Designing a nanobody against a Bacillus holin

The target is a holin from Bacillus, possibly just one domain of the protein. Its sequence is: MIEITVMIGIVVGLSQIGKTIGLQTKYVPLLNLTLGIMLGVLFLDGDTKANVFQGIIIGVLVQKIYKTWTY

The site is a largely hydrophobic helical surface and the short tail that follows it. The binder, a 122-residue nanobody, starts as: QVQLQESGGGLVQAGDSLRLSCTTSGSTSGLLVMGWFRQAPGEEREFGASIFPLGITNYADSVKGRFTISRDNAKNTVYLQMNSLKAEDTAVYYCAADYLTDVSKADPETYWGQGTQVTVSS

This is the structural model for those sequences.
């Protein structure tokens, strides 16, 4: 079972890779949201609507954490 | 609740190295990220370094290449190895951590240590 904290760390890592290869910082929130939704759909055990909703929440959370803990 | 204890600060000469430690007390359930911030006199607190699960690390540009953050999960301790110290690194260094206690809120809970003074003399 993958813990949610590990999933968030993975999204942060993927977003940092995006920035390293040239993604502008203004697009990072979209990347974080997209990755959060994908994690919800692929790895959570709810129905599709619940998983998408939780994925959006994860994406918002990732963006808050990213803003504080990366530069 | 969660408490963070810093140690390892002190007075050193420019070019020296220093290792800071930060140990969490209490539960590690929901622990997402730990790291270090610093505040020089008369300045705003600034990000230094962070470590996420799976060893994903981030550094401010001002310390990149000189500072290394690492984690010992068995001891619930995060280390900041500071090499090639400069007078500009003089500051109070704060350990911080974010916990996720309720994912549905999309709002992490941030904890701070008391701070440890690092002074680098020329």
């Amino acid at each position: 079972m993958i813990e949610i904290t590990v999933m968030i760390g993975i999204v942060v890592g993927l977003s940092q890779i995006g920035k390293t290869i040239g993604l502008q910082t203004k697009y990072v929130p979209l990347l974080n949201l997209t990755l959060g939704i994908m994690l919800g759909v692929l790895f959570l055990d709810g129905d599709t609507k619940a998983n998408v909703f939780q994925g959006i929440i994860i994406g918002v959370l990732v963006q808050k954490i990213y803003k504080t803990w990366t530069y | 609740q969660v408490q963070l204890q810093e140690s390892g600060g002190g007075l050193v000469q420019a070019g020296d190295s220093l290792r800071l430690s930060c140990t969490t007390s209490g539960s590690t359930s929901g622990l997402l990220v730990m790291g270090w911030f610093r505040q020089a006199p008369g300045e705003e607190r600034e990000f230094g370094a962070s470590i996420f699960p799976l060893g994903i690390t981030n550094y401010a540009d001002s310390v990149k290449g000189r500072f290394t953050i690492s984690r010992d999960n068995a001891k619930n301790t995060v280390y900041l190895q500071m090499n090639s110290l400069k007078a500009e690194d003089t500051a109070v260094y704060y350990c911080a951590a974010d916990y996720l206690t309720d994912v549905s809120k999309a709002d992490p809970e941030t904890y701070w240590g008391q701070g440890t003074q690092v002074t680098v003399s020329s």

All structures and binding effects described here come from computation, not from experiment. Residues are numbered sequentially along each chain, not by an antibody scheme.

At the start, the binder's CDR1 and CDR2 loops cover the target's first helix, while CDR3 reaches target Ile4, Leu61 and Lys64. All three loops and part of the framework surround target Trp69. Each variant is built on the running best, and substitutions are always in the binder.

1. With isoleucine in place of Leu31, glycine in place of Met34 and lysine in place of Ile56, would you predict a stronger or weaker binder? Much weaker. The original residues only graze the target: Leu31 at Thr5, Met34 at Trp69, and Ile56 at Gly9, Ile10 and Gly13. The variant cannot be placed reliably, so contacts offer no explanation. Losing methionine's bulk may unsettle the nanobody's core, but no substitution can be singled out.

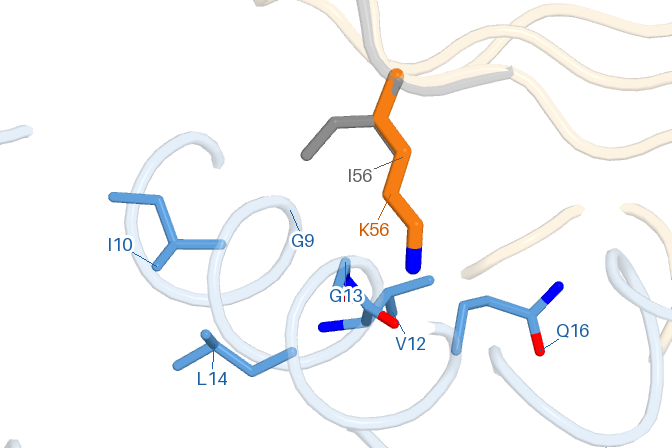
Lysine in place of Ile56, laid onto the earlier pose near target Gly9, Ile10 and Gly13, with the old side chain gray, the new one orange and target residues blue. Here and below, any dashes link polar atoms that lie close in one sampled model; the text counts only contacts that most of the models share.

2. Does asparagine in place of Asp107 compromise predicted binding? No, it matches the running best. This CDR3 aspartate only brushes target Leu61 and Lys64, whereas asparagine hydrogen-bonds to Lys64. The bond may merely compensate for the lost charge attraction. The starting design stays.

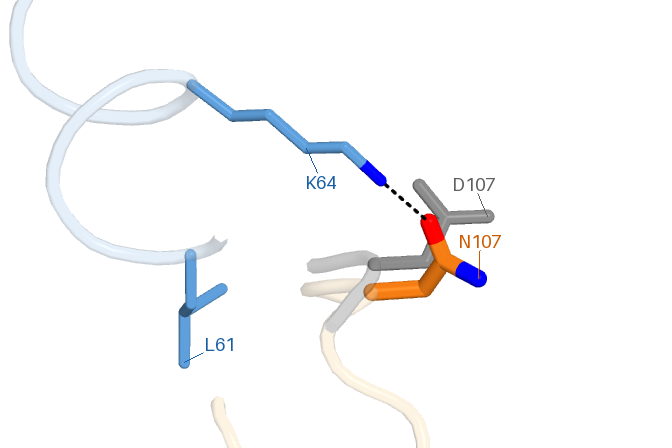
Asparagine in place of Asp107, beside target Leu61 and Lys64.

3. Rank a variant with glutamate in place of Asp98 and threonine in place of Pro108 against the running best: which is predicted to bind more strongly? The variant. In CDR3, the longer glutamate keeps aspartate's hydrogen bond to target Trp69 and also reaches Ile65. Proline rested against target Leu61; threonine instead contacts Lys64 and hydrogen-bonds to it. Either change could be responsible, and both are carried forward.

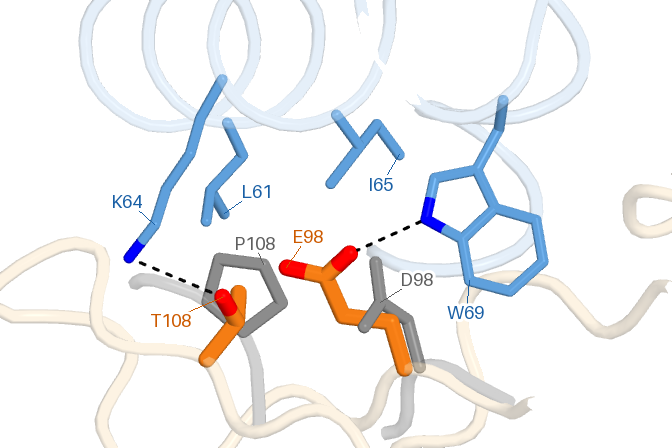
Glutamate in place of Asp98 and threonine in place of Pro108, with target Leu61, Lys64, Ile65 and Trp69.

4. Is a variant with aspartate in place of Glu98 and lysine in place of Thr108 predicted to be an improvement? No, a long step backward. Glu98 engaged target Ile65 and Trp69, and Thr108 bonded to Lys64, but now no dependable pose emerges. Since the starting design accommodated Asp98, suspicion falls on the new lysine, which could repel target Lys64. Both substitutions are dropped.

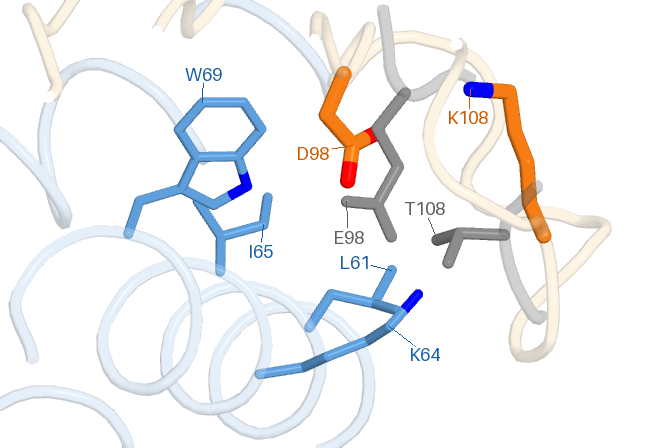
Aspartate in place of Glu98 and lysine in place of Thr108, with target Lys64, Ile65 and Trp69.

5. Is valine in place of Ile56 predicted to enhance affinity, reduce it or be neutral? Neutral. In CDR2, valine retains isoleucine's contact with target Gly13 and adds Val12, while binder Leu32 loses target Ile8. Either branched hydrophobic residue seems to serve, and Ile56 stays.

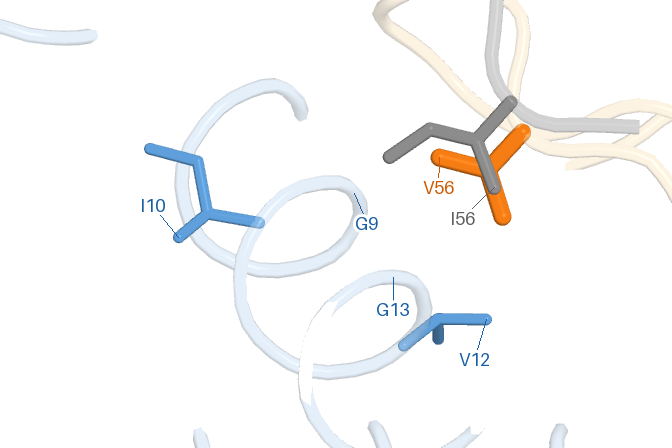
Valine in place of Ile56, near target Val12 and Gly13.

6. If we introduce phenylalanine in place of Val103, should we expect the binder to improve? Yes, improvement is expected. From CDR3, valine reached only target Ile4. The ring spans Ile4, Gln54, Ile57, Ile58 and Leu61, probably burying a hydrophobic patch too broad for valine. Phe103 joins the running best.

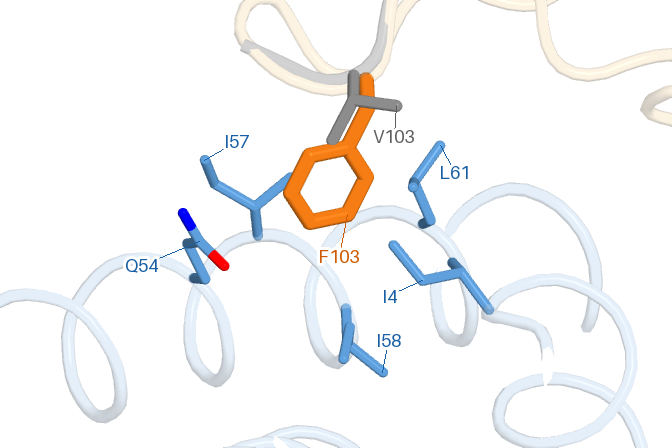
Phenylalanine in place of Val103, among target Ile4, Gln54, Ile57, Ile58 and Leu61.

7. Would tyrosine in place of Ser50 give a stronger or weaker binder in the model? Weaker. This CDR2 serine hydrogen-bonds to the backbone of target Trp69. Tyrosine still touches Trp69 but loses the bond, and binder Phe52 parts from target Trp69 and Thr70. The space seems too tight for a ring, so Ser50 stays.

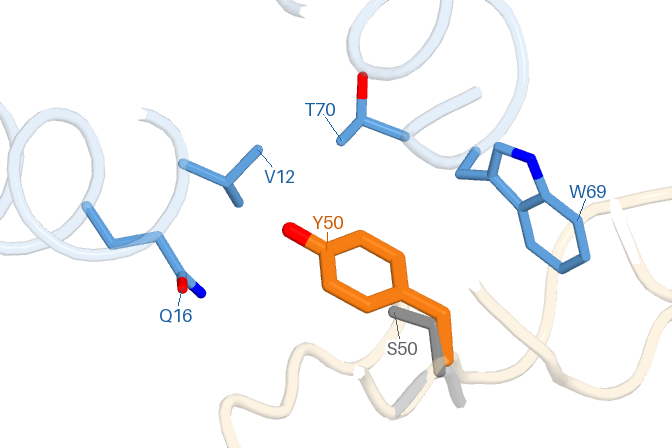
Tyrosine in place of Ser50, near target Trp69 and Thr70.

8. Do glutamate in place of Phe52 and leucine in place of Phe103 compromise predicted binding? Yes, severely. Phe52 in CDR2 covered target Gly9, Val12, Trp69 and Thr70, of which glutamate keeps only Gly9. Leucine holds target Ile4 and Ile57 but gives up Gln54, Ile58 and Leu61. Both hydrophobic contacts shrink, so the blame cannot be divided, and both rings stay.

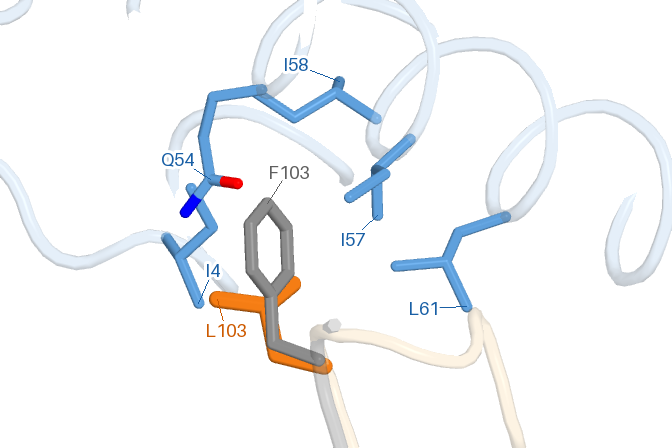
Leucine in place of Phe103, with target Ile4, Ile57, Ile58 and Leu61.

9. Rank arginine in place of Leu31 against the running best: which is predicted to bind more strongly? The running best, by a wide margin. This CDR1 leucine only skims target Thr5, while arginine forms a salt bridge with target Glu3. However, binder Leu32 loses its hold on target Thr5, Ile8 and Ile65. The loop probably shifts, at a cost that the salt bridge and new CDR3 contacts cannot repay.

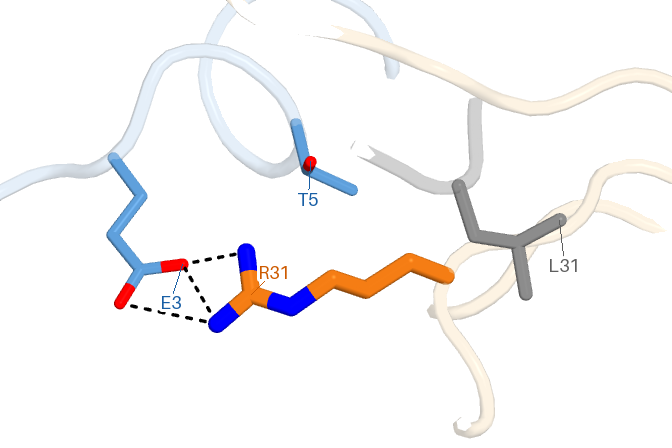
Arginine in place of Leu31, near target Glu3 and Thr5.

10. Is a variant with lysine in place of Ser50, leucine in place of Ala97 and proline in place of Ser104 predicted to be an improvement? No, it falls far behind and is discarded. Ser50 bonded to target Trp69, while in CDR3 Ala97 grazed that tryptophan and Ser104 grazed target Ile57. The variant's pose is too uncertain to interpret. Crowding at position 50 would fit the tyrosine result, but either other change could contribute.

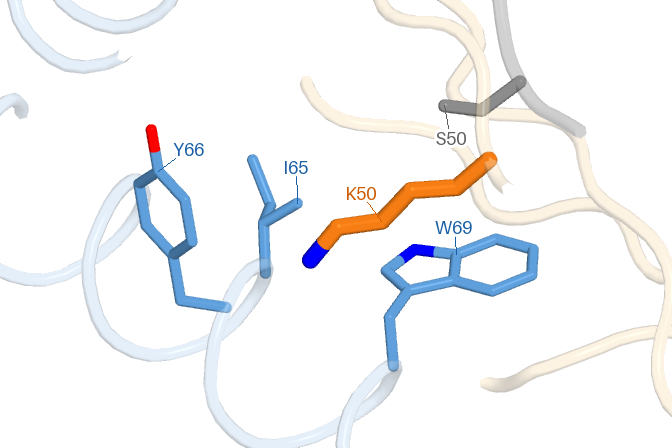
Lysine in place of Ser50, with target Ile65, Tyr66 and Trp69.

11. How would you classify the predicted effect of methionine in place of Leu32, isoleucine in place of Phe103 and leucine in place of Thr108? Strongly affinity-reducing. Methionine keeps target Ile8 and Ile65 but loses Thr5. Leucine trades the hydrogen bond to target Lys64 for nonpolar contact with Leu61 and Lys64. Isoleucine reaches only target Ile4, as valine did, making the missing ring a plausible part of the loss. None is kept.

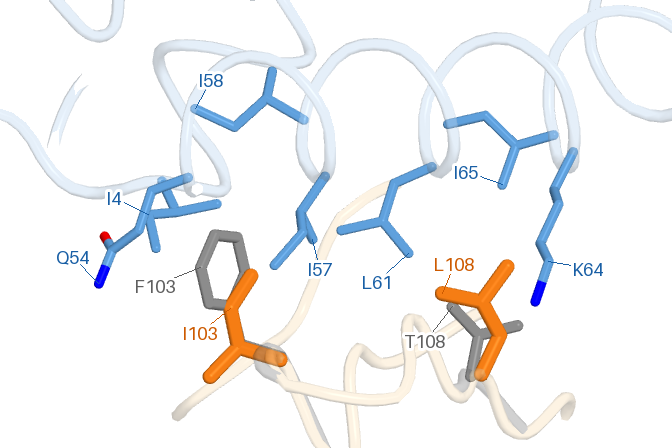
Isoleucine in place of Phe103 and leucine in place of Thr108, with target Ile4, Ile57, Leu61 and Lys64.

12. With threonine in place of Leu32 and serine in place of Pro53, should we expect improvement? No, expect no meaningful change. Threonine retains target Thr5 and Ile65 while releasing Ile8, and serine meets target Val6 as proline did. These positions appear to tolerate small polar residues. The running best stands.

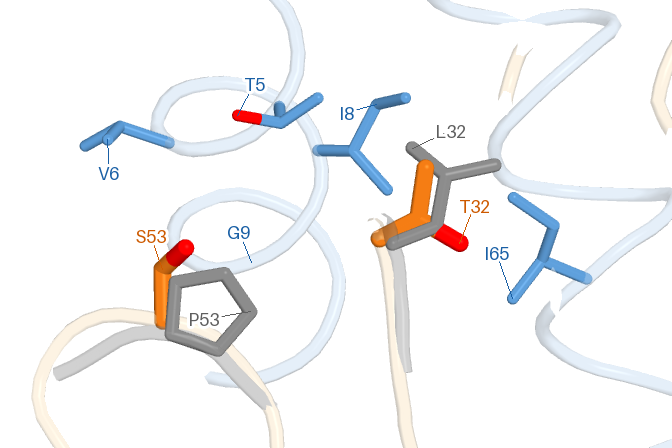
Threonine in place of Leu32 and serine in place of Pro53, with target Thr5, Val6, Ile8 and Ile65.

13. With alanine in place of both Pro53 and Leu54, and tyrosine in place of Ser104, would you predict a stronger or weaker binder? Stronger. In CDR2, both alanines keep target Val6; the first adds Thr5, and the second exchanges Ile10 for Gly9. Where serine only brushed target Ile57, tyrosine lies against Phe53 and Ile57. A closer-fitting CDR2, wider hydrophobic coverage or both may explain the gain, which comes although binder Thr108 loses its hydrogen bond. All three are carried forward.

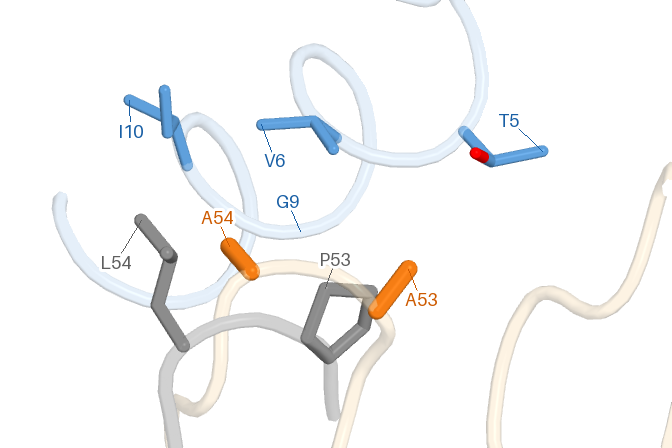
Alanine in place of Pro53 and Leu54, beside target Thr5, Val6, Gly9 and Ile10.

14. Do asparagine in place of Asp102 and glutamate in place of Asp107 compromise predicted binding? No, the result is comparable. Neither residue at CDR3 position 102 makes lasting contact, and glutamate merely skims target Leu61. Binder Ala106 loses its backbone hydrogen bond to target Lys64 at no evident cost. Both aspartates stay.

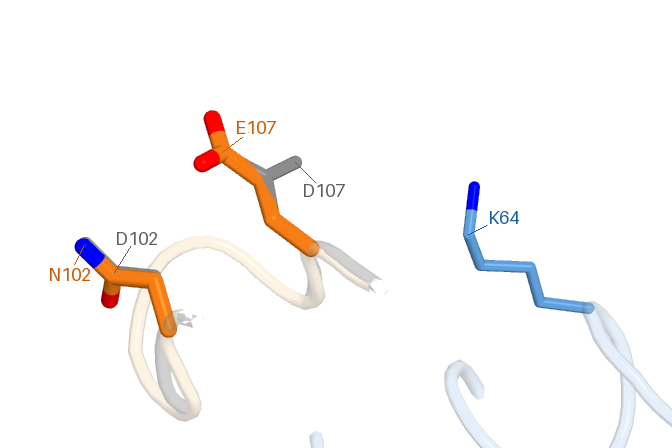
Asparagine in place of Asp102 and glutamate in place of Asp107, with target Lys64.

15. Rank a variant with aspartate in place of Leu31 and isoleucine in place of both Gly35 and Ala97: does it or the running best have the stronger predicted binding? The running best, by far. Aspartate, like leucine, grazes target Thr5. Ile35 in CDR1 presses on target Trp69, which glycine hardly met, while Ile97 loses alanine's faint contact with it. Binder Phe52 also loses Trp69, suggesting a crowded pocket, though the change at position 31 could matter too.

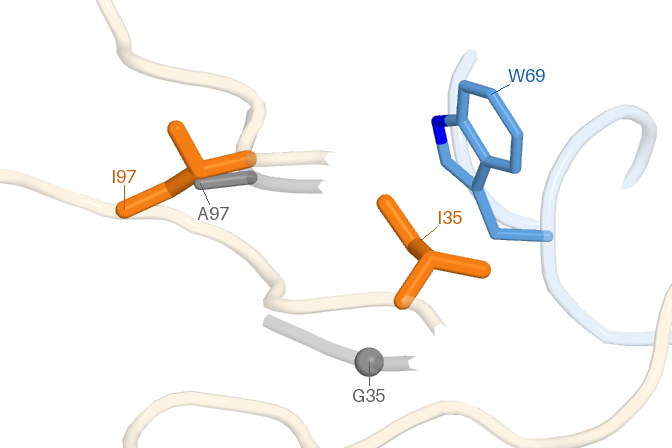
Isoleucine in place of Gly35 and Ala97, around target Trp69.

16. Is a variant with tryptophan in place of both Phe52 and Ile56, and asparagine in place of Phe103, predicted to be an improvement? No, it is a large setback and is dropped. Trp52 keeps phenylalanine's contacts except target Thr70, and Trp56 extends from target Gly13 to Gln16 and Ile17. Asparagine scarcely meets the patch that Phe103 filled, and binder Tyr104 loses target Ile57. The uncovered patch is a likely cause, but the bulky tryptophans cannot be cleared.

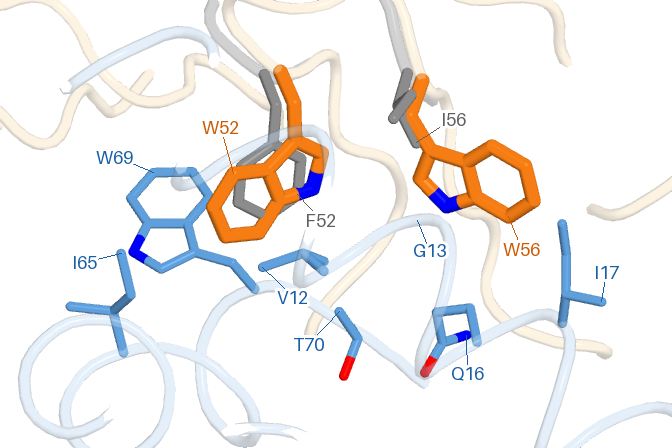
Tryptophan in place of Phe52 and Ile56, with target Val12, Gly13, Gln16, Ile17 and Trp69.

17. Is lysine in place of Ser29 predicted to enhance affinity, reduce it or be neutral? Neutral. Neither side chain at this CDR1 position engages the target consistently, which probably explains the indifference. Ser29 stays.

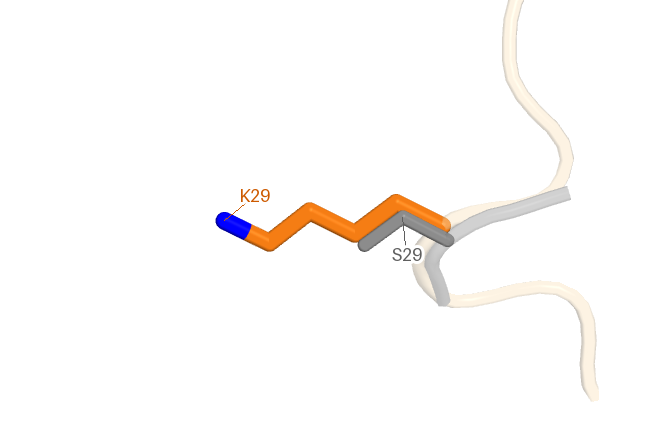
Lysine in place of Ser29, with no target residue close enough to be drawn.

The best design overall is variant 13, which carries Ala53, Ala54, Glu98, Phe103, Tyr104 and Thr108. Its interface is modelled with confidence, and it is predicted to bind far better than the starting design. Its sequence is: QVQLQESGGGLVQAGDSLRLSCTTSGSTSGLLVMGWFRQAPGEEREFGASIFAAGITNYADSVKGRFTISRDNAKNTVYLQMNSLKAEDTAVYYCAAEYLTDFYKADTETYWGQGTQVTVSS

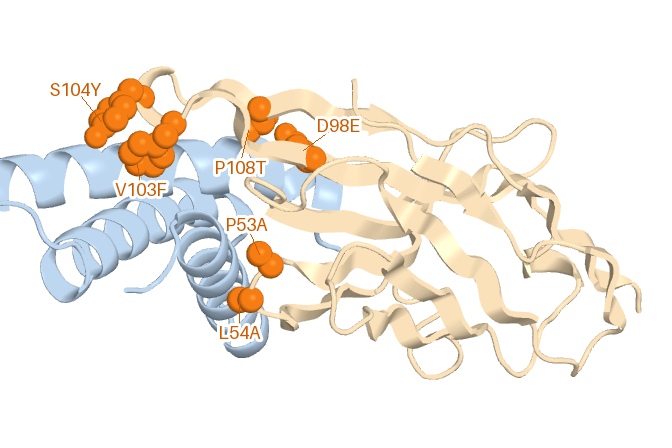
The final complex, with the target pale blue, the binder pale orange and the side chains that differ from the start as orange spheres.

The predictions favor broad hydrophobic coverage of this target. The clearest case is binder Phe103, whose ring spans the patch around target Ile4, Ile57, Ile58 and Leu61, with Tyr104 extending the cover to target Phe53. Target Trp69 is best enclosed by binder Phe37, Phe47 and Phe52, with hydrogen bonds from a small Ser50 and from Glu98. Alanines at binder positions 53 and 54 are compatible with the target's first helix, as is isoleucine or valine at 56, and threonine at 108 sits well beside target Lys64.

The predictions argue against bulk at binder position 50 and arginine at 31, even with its salt bridge. Less certainly, because the changes came in groups, they disfavor smaller or polar residues at 103, charge at 52, bulk at 35 and a positive charge at 108, facing the target's own lysine.